Designing a nanobody against a DUF4258 domain-containing protein

The target is a DUF4258 domain-containing protein from Aquificae, with the sequence: MSYNSCELSNHFWLKWEERKKFMLKKGITPETIKKFALNPDIVLPDDVYPSRAWHIKRISGRCLKIVVEPSGDKLIVITAYFDRTLKRKGLCG

The starting nanobody, numbered sequentially along its chain, was: DVQLQASGGGSVQAGGSLRLSCVASQNISSLNAMGWYRQVPGSQRERVALIAGSFIDYAGSVEGRFTISRDNAKNSIYLQMNNLKPEDSAVYYCRALNFGSYWGQGTQVTVSS

The two are predicted to dock like this:
Amino acid sequence: MSYNSCELSNHFWLKWEERKKFMLKKGITPETIKKFALNPDIVLPDDVYPSRAWHIKRISGRCLKIVVEPSGDKLIVITAYFDRTLKRKGLCG
Amino acid sequence: DVQLQASGGGSVQAGGSLRLSCVASQNISSLNAMGWYRQVPGSQRERVALIAGSFIDYAGSVEGRFTISRDNAKNSIYLQMNNLKPEDSAVYYCRALNFGSYWGQGTQVTVSS
Repeated sequence: MSYNSCELSNHFWLKWEERKKFMLKKGITPETIKKFALNPDIVLPDDVYPSRAWHIKRISGRCLKIVVEPSGDKLIVITAYFDRTLKRKGLCG
Repeated sequence: DVQLQASGGGSVQAGGSLRLSCVASQNISSLNAMGWYRQVPGSQRERVALIAGSFIDYAGSVEGRFTISRDNAKNSIYLQMNNLKPEDSAVYYCRALNFGSYWGQGTQVTVSS
């Protein structure tokens, strides 16, 4: 089974206002985040919330970490950002 | 809808070794994480080891003593536990990510001093 759709949470939009200049400069839009959430390069568990996972997309030597939570057949994006720890661990290509 | 079956627990003296196995009921992409967690009564489950593709991560308390491995052809992960200590005593659970999060039943590891 795969998720057929993806939604961006209220928390995502709150954090987007802080991050959008950097994200848009890198060519990352809310729509590309939804696409990447549905087609990640690697899937890791969330450290704190068992119902969540990290959908990781490798972009130009960086890791875009998209924190997601399933809700029925939809995937809810909680937040998204470039993760420096994953880069230091060599996940980002 | 993934079923996980963990095995290999038991009792052992300090300094001994055990090997845990976990078999998934269906194929899971190697890019999706599988891992081992452990829980002592009254505490939260803690992550012991994680594997996803070539990425492997260990809790600091077990690094150098425990080795996680994955055999995708057998839908399985393993945890080789060497130089066991009494503080490693816990119920060990396997976990897989596959359109959600799935847990196996626990297997008890008991290390006597």

All structures here were computed, so every effect on binding is a prediction rather than a measurement.

The first candidate carried Ala33→Arg in CDR1 and Asp57→Trp in CDR2. Its predicted affinity fell far below that of the template, the best design so far. Ala33 had made a backbone hydrogen bond with target Val43 and rested against target Leu44, while Asp57 had formed a salt bridge with target Lys89. The candidate could not be placed reliably on the target. Arginine may have been too long for the space, and tryptophan has no charge to offer a lysine, but the two effects could not be separated.

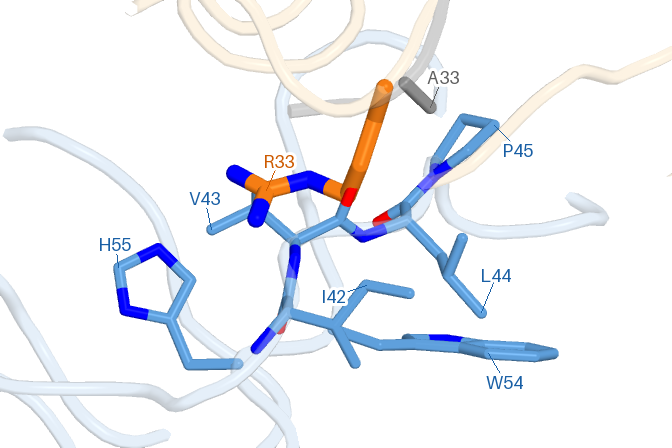
Ala33→Arg laid onto the template's pose near target Ile42, Val43, Leu44 and Pro45, with the old side chain gray, the new one orange and target residues blue. The close-ups each come from a single predicted structure, whose polar contacts are dashed; the text goes by what most predictions agree on, which may be fewer bonds.

Leu31→Asp in CDR1 with Arg95→Ser in CDR3 made modelled binding much worse. In the template, the backbone of Leu31 paired with that of target Val43, and Arg95 donated a hydrogen bond to the backbone of target Pro50. No dependable pose emerged after the swaps. Serine was probably too short to replace arginine, and the new aspartate may have been repelled by nearby target Asp41.

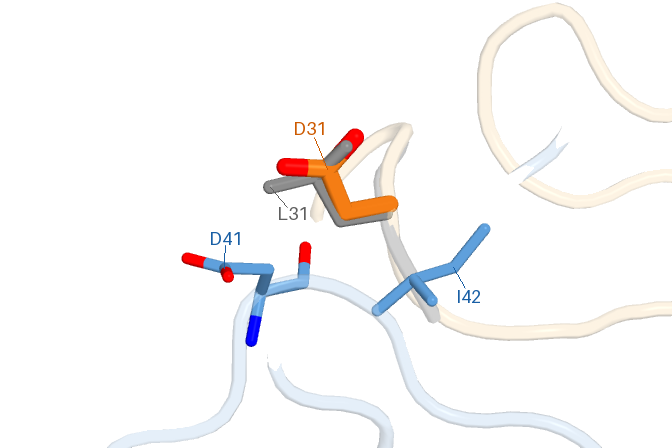
Leu31→Asp laid onto the template's pose beside target Asp41 and Ile42.

A candidate combining Leu31→Met with Phe55→Val in CDR2 was predicted to underperform the template badly. The ring of Phe55 had lain against target Leu44, Lys89 and Leu91, a surface of two leucines and the hydrocarbon stem of a lysine. Valine is hydrophobic but probably could not span it. The binding geometry became uncertain, however, and a contribution from methionine could not be excluded.

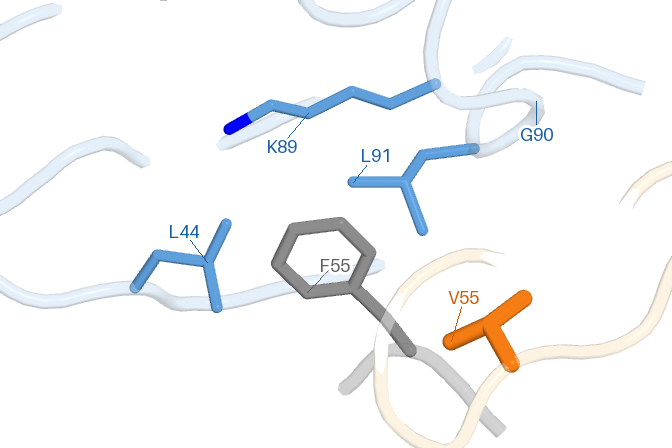
Phe55→Val with target Leu44, Lys89, Gly90 and Leu91.

For the single swap Leu31→Phe, predicted affinity dropped steeply. Leucine's contact with target Val43 had been through the backbone, which phenylalanine could in principle have preserved, yet no convincing complex was obtained. A side chain can matter even when the main chain makes the contact, and here the rigid ring may have disturbed the fit of CDR1 against the target strand.

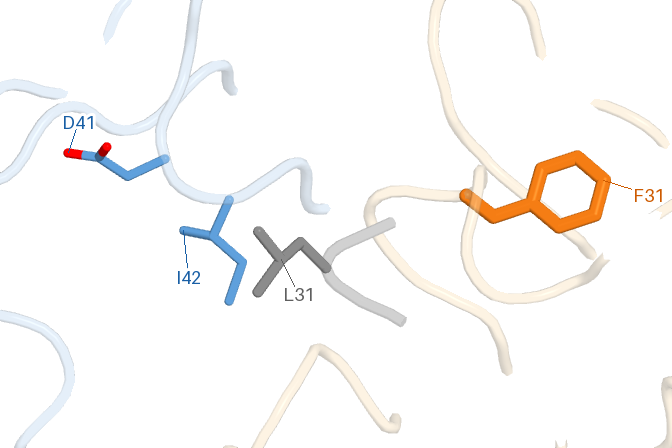
Leu31→Phe laid onto the template's pose next to target Asp41 and Ile42.

When Leu31→Phe was joined by Asn32→Ile, computed binding was again far poorer than the template's. Asn32 had packed against target Val43, a plausible partner for isoleucine, but the pose remained unresolved. Since Phe31 had been equally disruptive alone, this showed only that isoleucine did not rescue it.

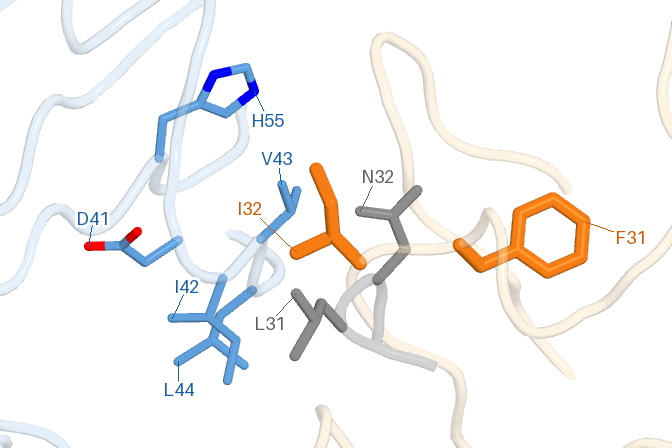
Asn32→Ile and Leu31→Phe laid onto the template's pose, with target Asp41, Ile42, Val43, Leu44 and His55.

The CDR3 swap Phe99→Asn was predicted to outperform the template by a wide margin. Phenylalanine had leaned on the target's N-terminal Met1, Ser2 and Tyr3. Asparagine kept contact with Met1 and Tyr3 and added a hydrogen bond to the Met1 backbone. Elsewhere, the binder's framework residue Tyr37 now touched and hydrogen-bonded to target Asp47, and Arg95 formed a salt bridge with the same aspartate. A smaller, polar residue may have suited the exposed chain end and let the nanobody settle closer to Asp47. This candidate became the template.

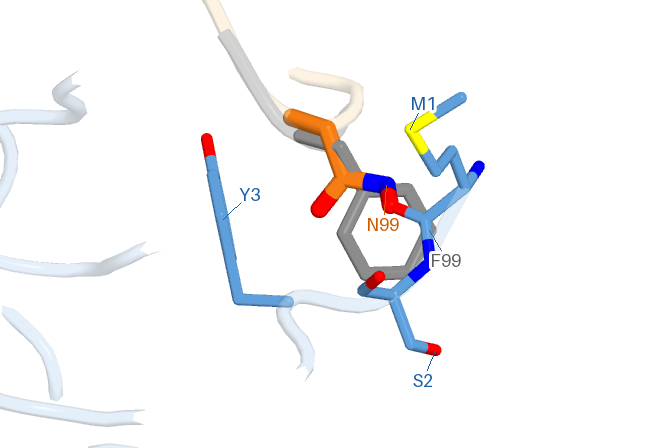
Phe99→Asn with target Met1, Ser2 and Tyr3.

With Ala52→Lys in CDR2 and Leu97→Asp in CDR3, predicted affinity fell far below that of the new template. Ala52 had touched target Ile42, and Leu97 had covered target Val43, Leu44 and Pro45. Both swaps brought a charge to a nonpolar surface, where shedding water is costly without an opposite charge to compensate. Either could explain why the candidate had no well-defined pose.

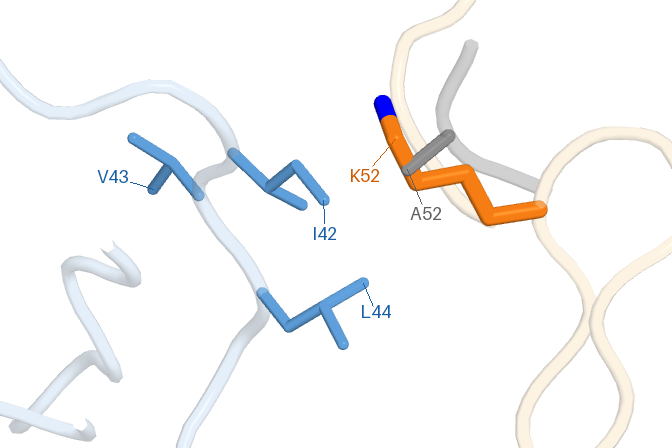
Ala52→Lys with target Ile42, Val43 and Leu44.

Leu31→Gln together with Asn32→Tyr improved modelled binding. Gln31 retained the backbone pairing with target Val43, gained a hydrogen bond to the backbone of target Pro40 and packed against target Ile42. Tyr32 lay against Val43, as asparagine had. Glutamine's flexible stem and amide tip seemed well matched to a site offering both a nonpolar side chain and a backbone partner, although neither swap was tested alone. Both were carried forward with Asn99 as the template.

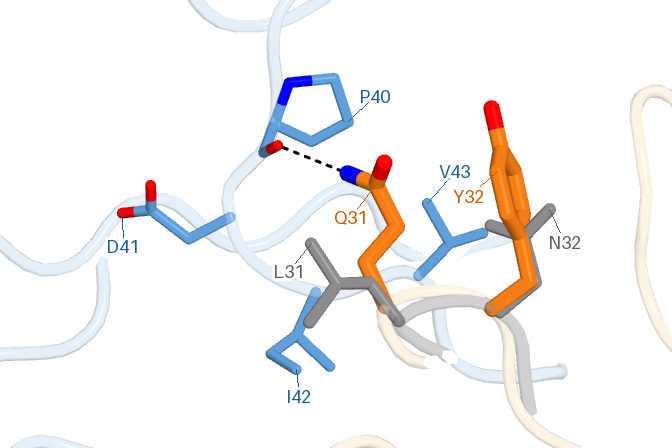
Leu31→Gln and Asn32→Tyr with target Pro40, Asp41, Ile42 and Val43.

The Ala52→Tyr candidate was predicted to fall well short of the template. Where alanine had touched only target Ile42, tyrosine also reached Leu44 and Leu91, but the nanobody shifted. Its framework Gln44 and Arg47 made new hydrogen bonds to the backbone at target Val48 and Pro45, respectively. Meanwhile Gln31 and Ala33 lost their backbone bonds to target Val43, and Tyr32 lost its contact there. The large ring apparently pried CDR1 off the strand, and the added contacts did not make up for it.

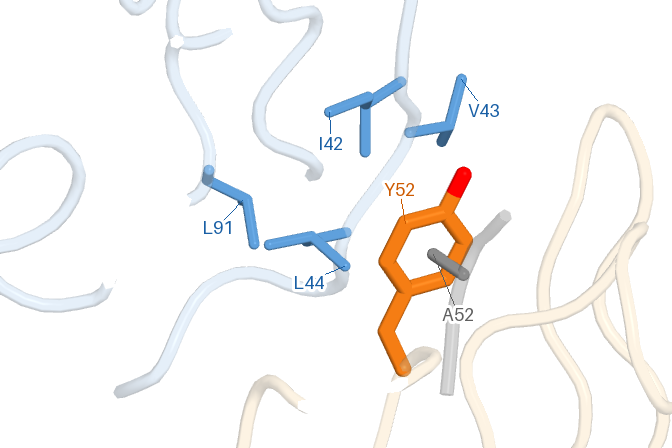
Ala52→Tyr with target Ile42, Val43, Leu44 and Leu91.

For Asn99→His, predicted affinity stayed about level. In the current template, Asn99 touched only target Tyr3, so its earlier hydrogen bond to Met1 was evidently not a fixed feature. Histidine made that backbone bond and packed against Met1 and Ser2 instead of Tyr3. The two polar residues seemed to offer comparable ways of meeting the chain end, and the template kept asparagine.

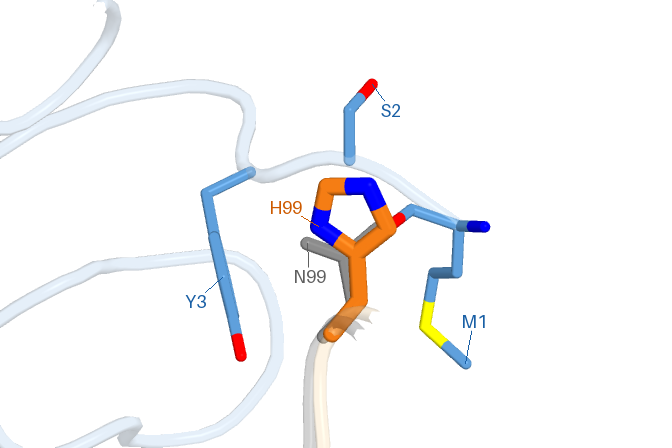
Asn99→His with target Met1, Ser2 and Tyr3.

Gln31→Phe caused modelled binding to deteriorate sharply. Glutamine had engaged target Pro40, Ile42 and Val43, whereas the phenylalanine candidate found no trustworthy pose. The ring has no polar group with which to bond to the Pro40 backbone. Because it had also fared badly in place of leucine, which lacked that bond too, its shape was probably part of the problem.

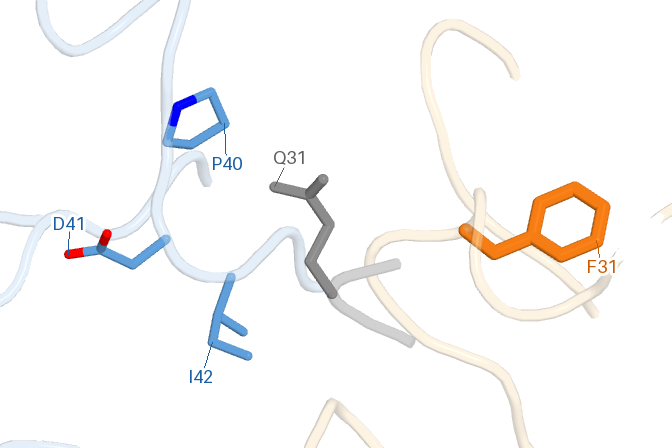
Gln31→Phe laid onto the template's pose near target Pro40, Asp41 and Ile42.

The pair Ala33→Pro and Asp57→Leu was predicted to underperform the template severely. Proline lacks an amide hydrogen and constrains the main chain, so it could have broken the backbone pairing of residue 33 with target Val43. Leucine could not replace the salt bridge from Asp57 to target Lys89. With two likely liabilities and no credible model of the complex, the loss could not be assigned to either.

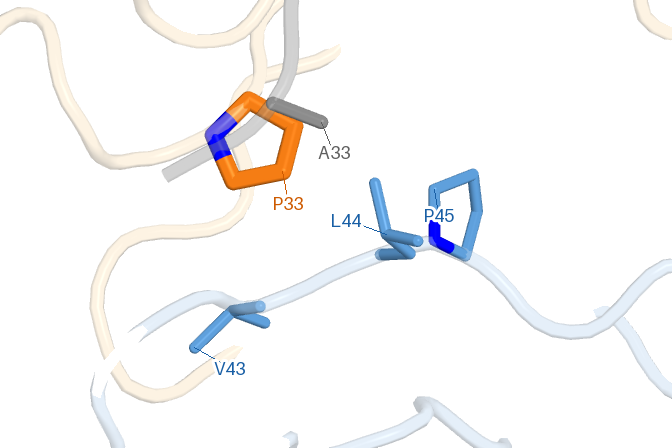
Ala33→Pro with target Val43, Leu44 and Pro45.

For the candidate bearing Gln31→Arg and Asp57→Trp, predicted affinity declined. Arg31 preserved the bonds to the backbone of target Pro40 and Val43, added a hydrogen bond to target Asn39 and lay against Asp41 rather than Ile42. Trp57 only grazed target Lys89, and the salt bridge was gone. The binder's Arg47 gained a bond to the backbone of target Asp46, but Tyr37 and Arg95 lost theirs to target Asp47. The lost polar pairings plausibly outweighed the gains. That a pose survived with Trp57 also hinted that Arg33 had been the more disruptive swap in the first candidate, though the templates differed.

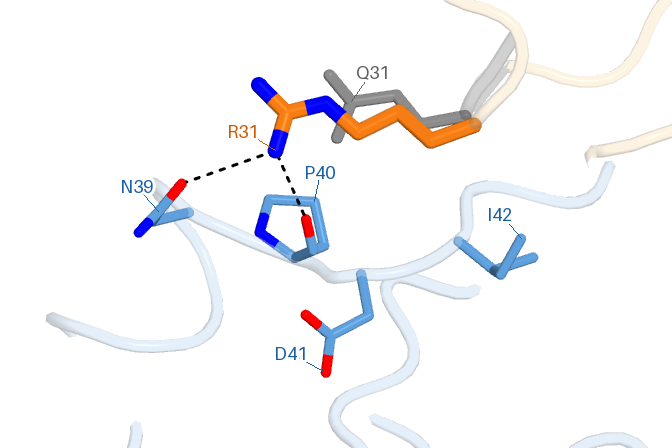
Gln31→Arg with target Asn39, Pro40, Asp41 and Ile42.

Leu50→Trp in CDR2 left computed binding much weaker than the template's. Leucine had rested on target Pro45, whereas tryptophan met Leu44 instead. Tyr37 lost its hydrogen bond and Arg95 its salt bridge to target Asp47, and Asp57 no longer packed against target Lys89. The bulky indole probably acted as a wedge, loosening contacts on either side even though its chemistry suited a nonpolar surface.

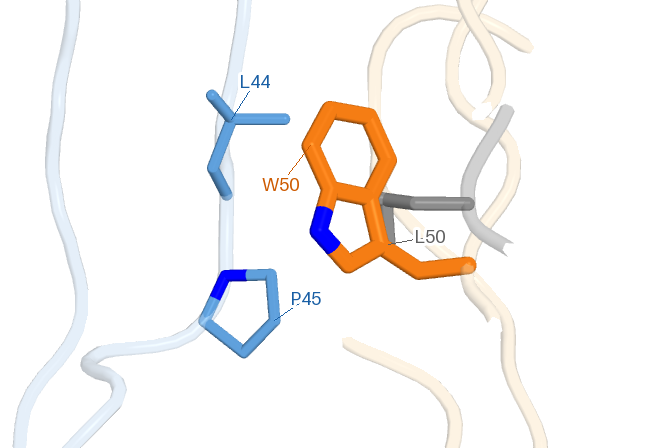
Leu50→Trp with target Leu44 and Pro45.

A candidate with Asp57→Glu and Asn99→Tyr was predicted to bind less well than the template. Glutamate kept the salt bridge to target Lys89 but not the packing against it, and nearby Phe55 lost contact with target Leu44. Tyr99 spread across target Met1, Ser2 and Tyr3, just as the original phenylalanine had. The longer acid may have displaced CDR2, or the large ring may have brought back the drawback of Phe99.

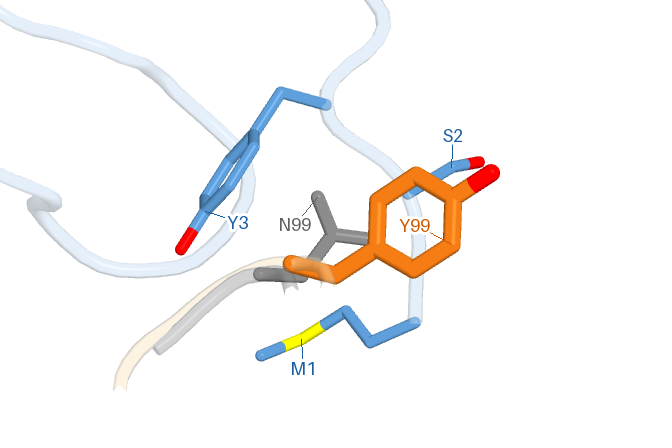
Asn99→Tyr with target Met1, Ser2 and Tyr3.

For Phe55→Gln, predicted affinity fell. Of phenylalanine's partners, target Leu44, Lys89 and Leu91, glutamine retained only Leu91. A new contact between the binder's Arg95 and target Pro45 did not compensate. As the earlier valine candidate had suggested, this patch seemed to need a broad hydrophobic face.

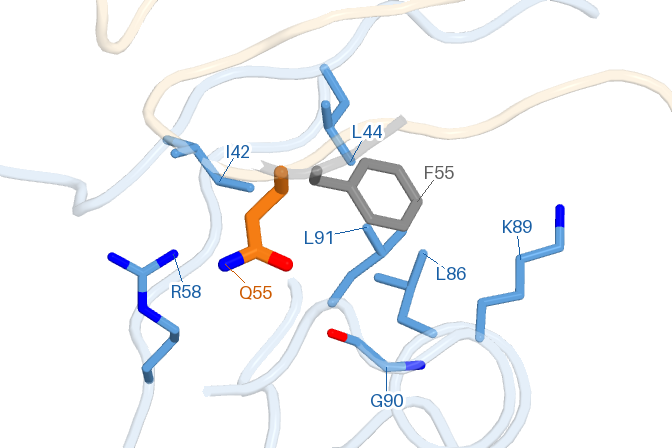
Phe55→Gln with target Ile42, Leu44, Arg58, Leu86, Lys89, Gly90 and Leu91.

The best design overall thus carried Leu31→Gln, Asn32→Tyr and Phe99→Asn. It was predicted to bind far better than the starting nanobody, with a confidently modelled interface, and its sequence was: DVQLQASGGGSVQAGGSLRLSCVASQNISSQYAMGWYRQVPGSQRERVALIAGSFIDYAGSVEGRFTISRDNAKNSIYLQMNNLKPEDSAVYYCRALNNGSYWGQGTQVTVSS

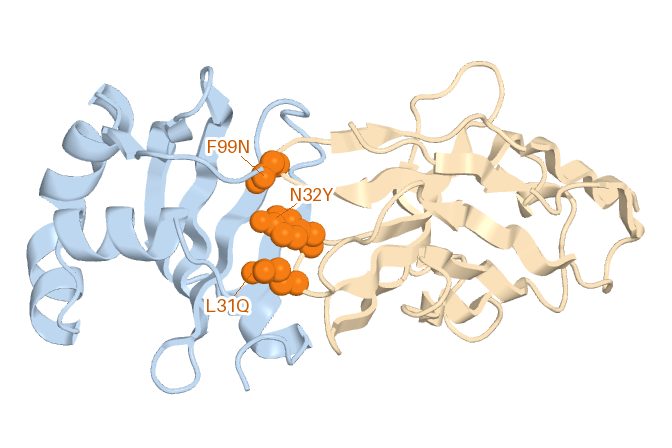
The final complex, with the target pale blue, the nanobody pale orange and the side chains that differ from the start shown as orange spheres.

The predictions favored a binder that lies closely along the target strand from Ile42 to Pro45, with binder residues 31 and 33 bonded to the Val43 backbone. Glutamine at 31, reaching target Pro40, and tyrosine at 32 were favored as a pair. Compact nonpolar side chains suited the strand itself: alanine at 33 and 52, and leucine at 50 and 97. Phe55 supplied the broad ring for target Leu44, Lys89 and Leu91. Around this core, the favored designs matched target Lys89 with Asp57, and target Asp47 with the binder's Tyr37, Arg47 and Arg95. At the target's N-terminus, a modest polar residue at 99, asparagine or histidine, was preferred to a large ring.

The clearest swaps to avoid were phenylalanine at 31, bulky aromatics at 50 and 52, and glutamine at 55. Paired swaps also argued, less directly, against proline or arginine at 33, charges at 52 and 97, and removal of the charge at 57 or 95. In these models, extra contacts were of little use when they cost the backbone pairing with Val43 or the bonds to Asp47.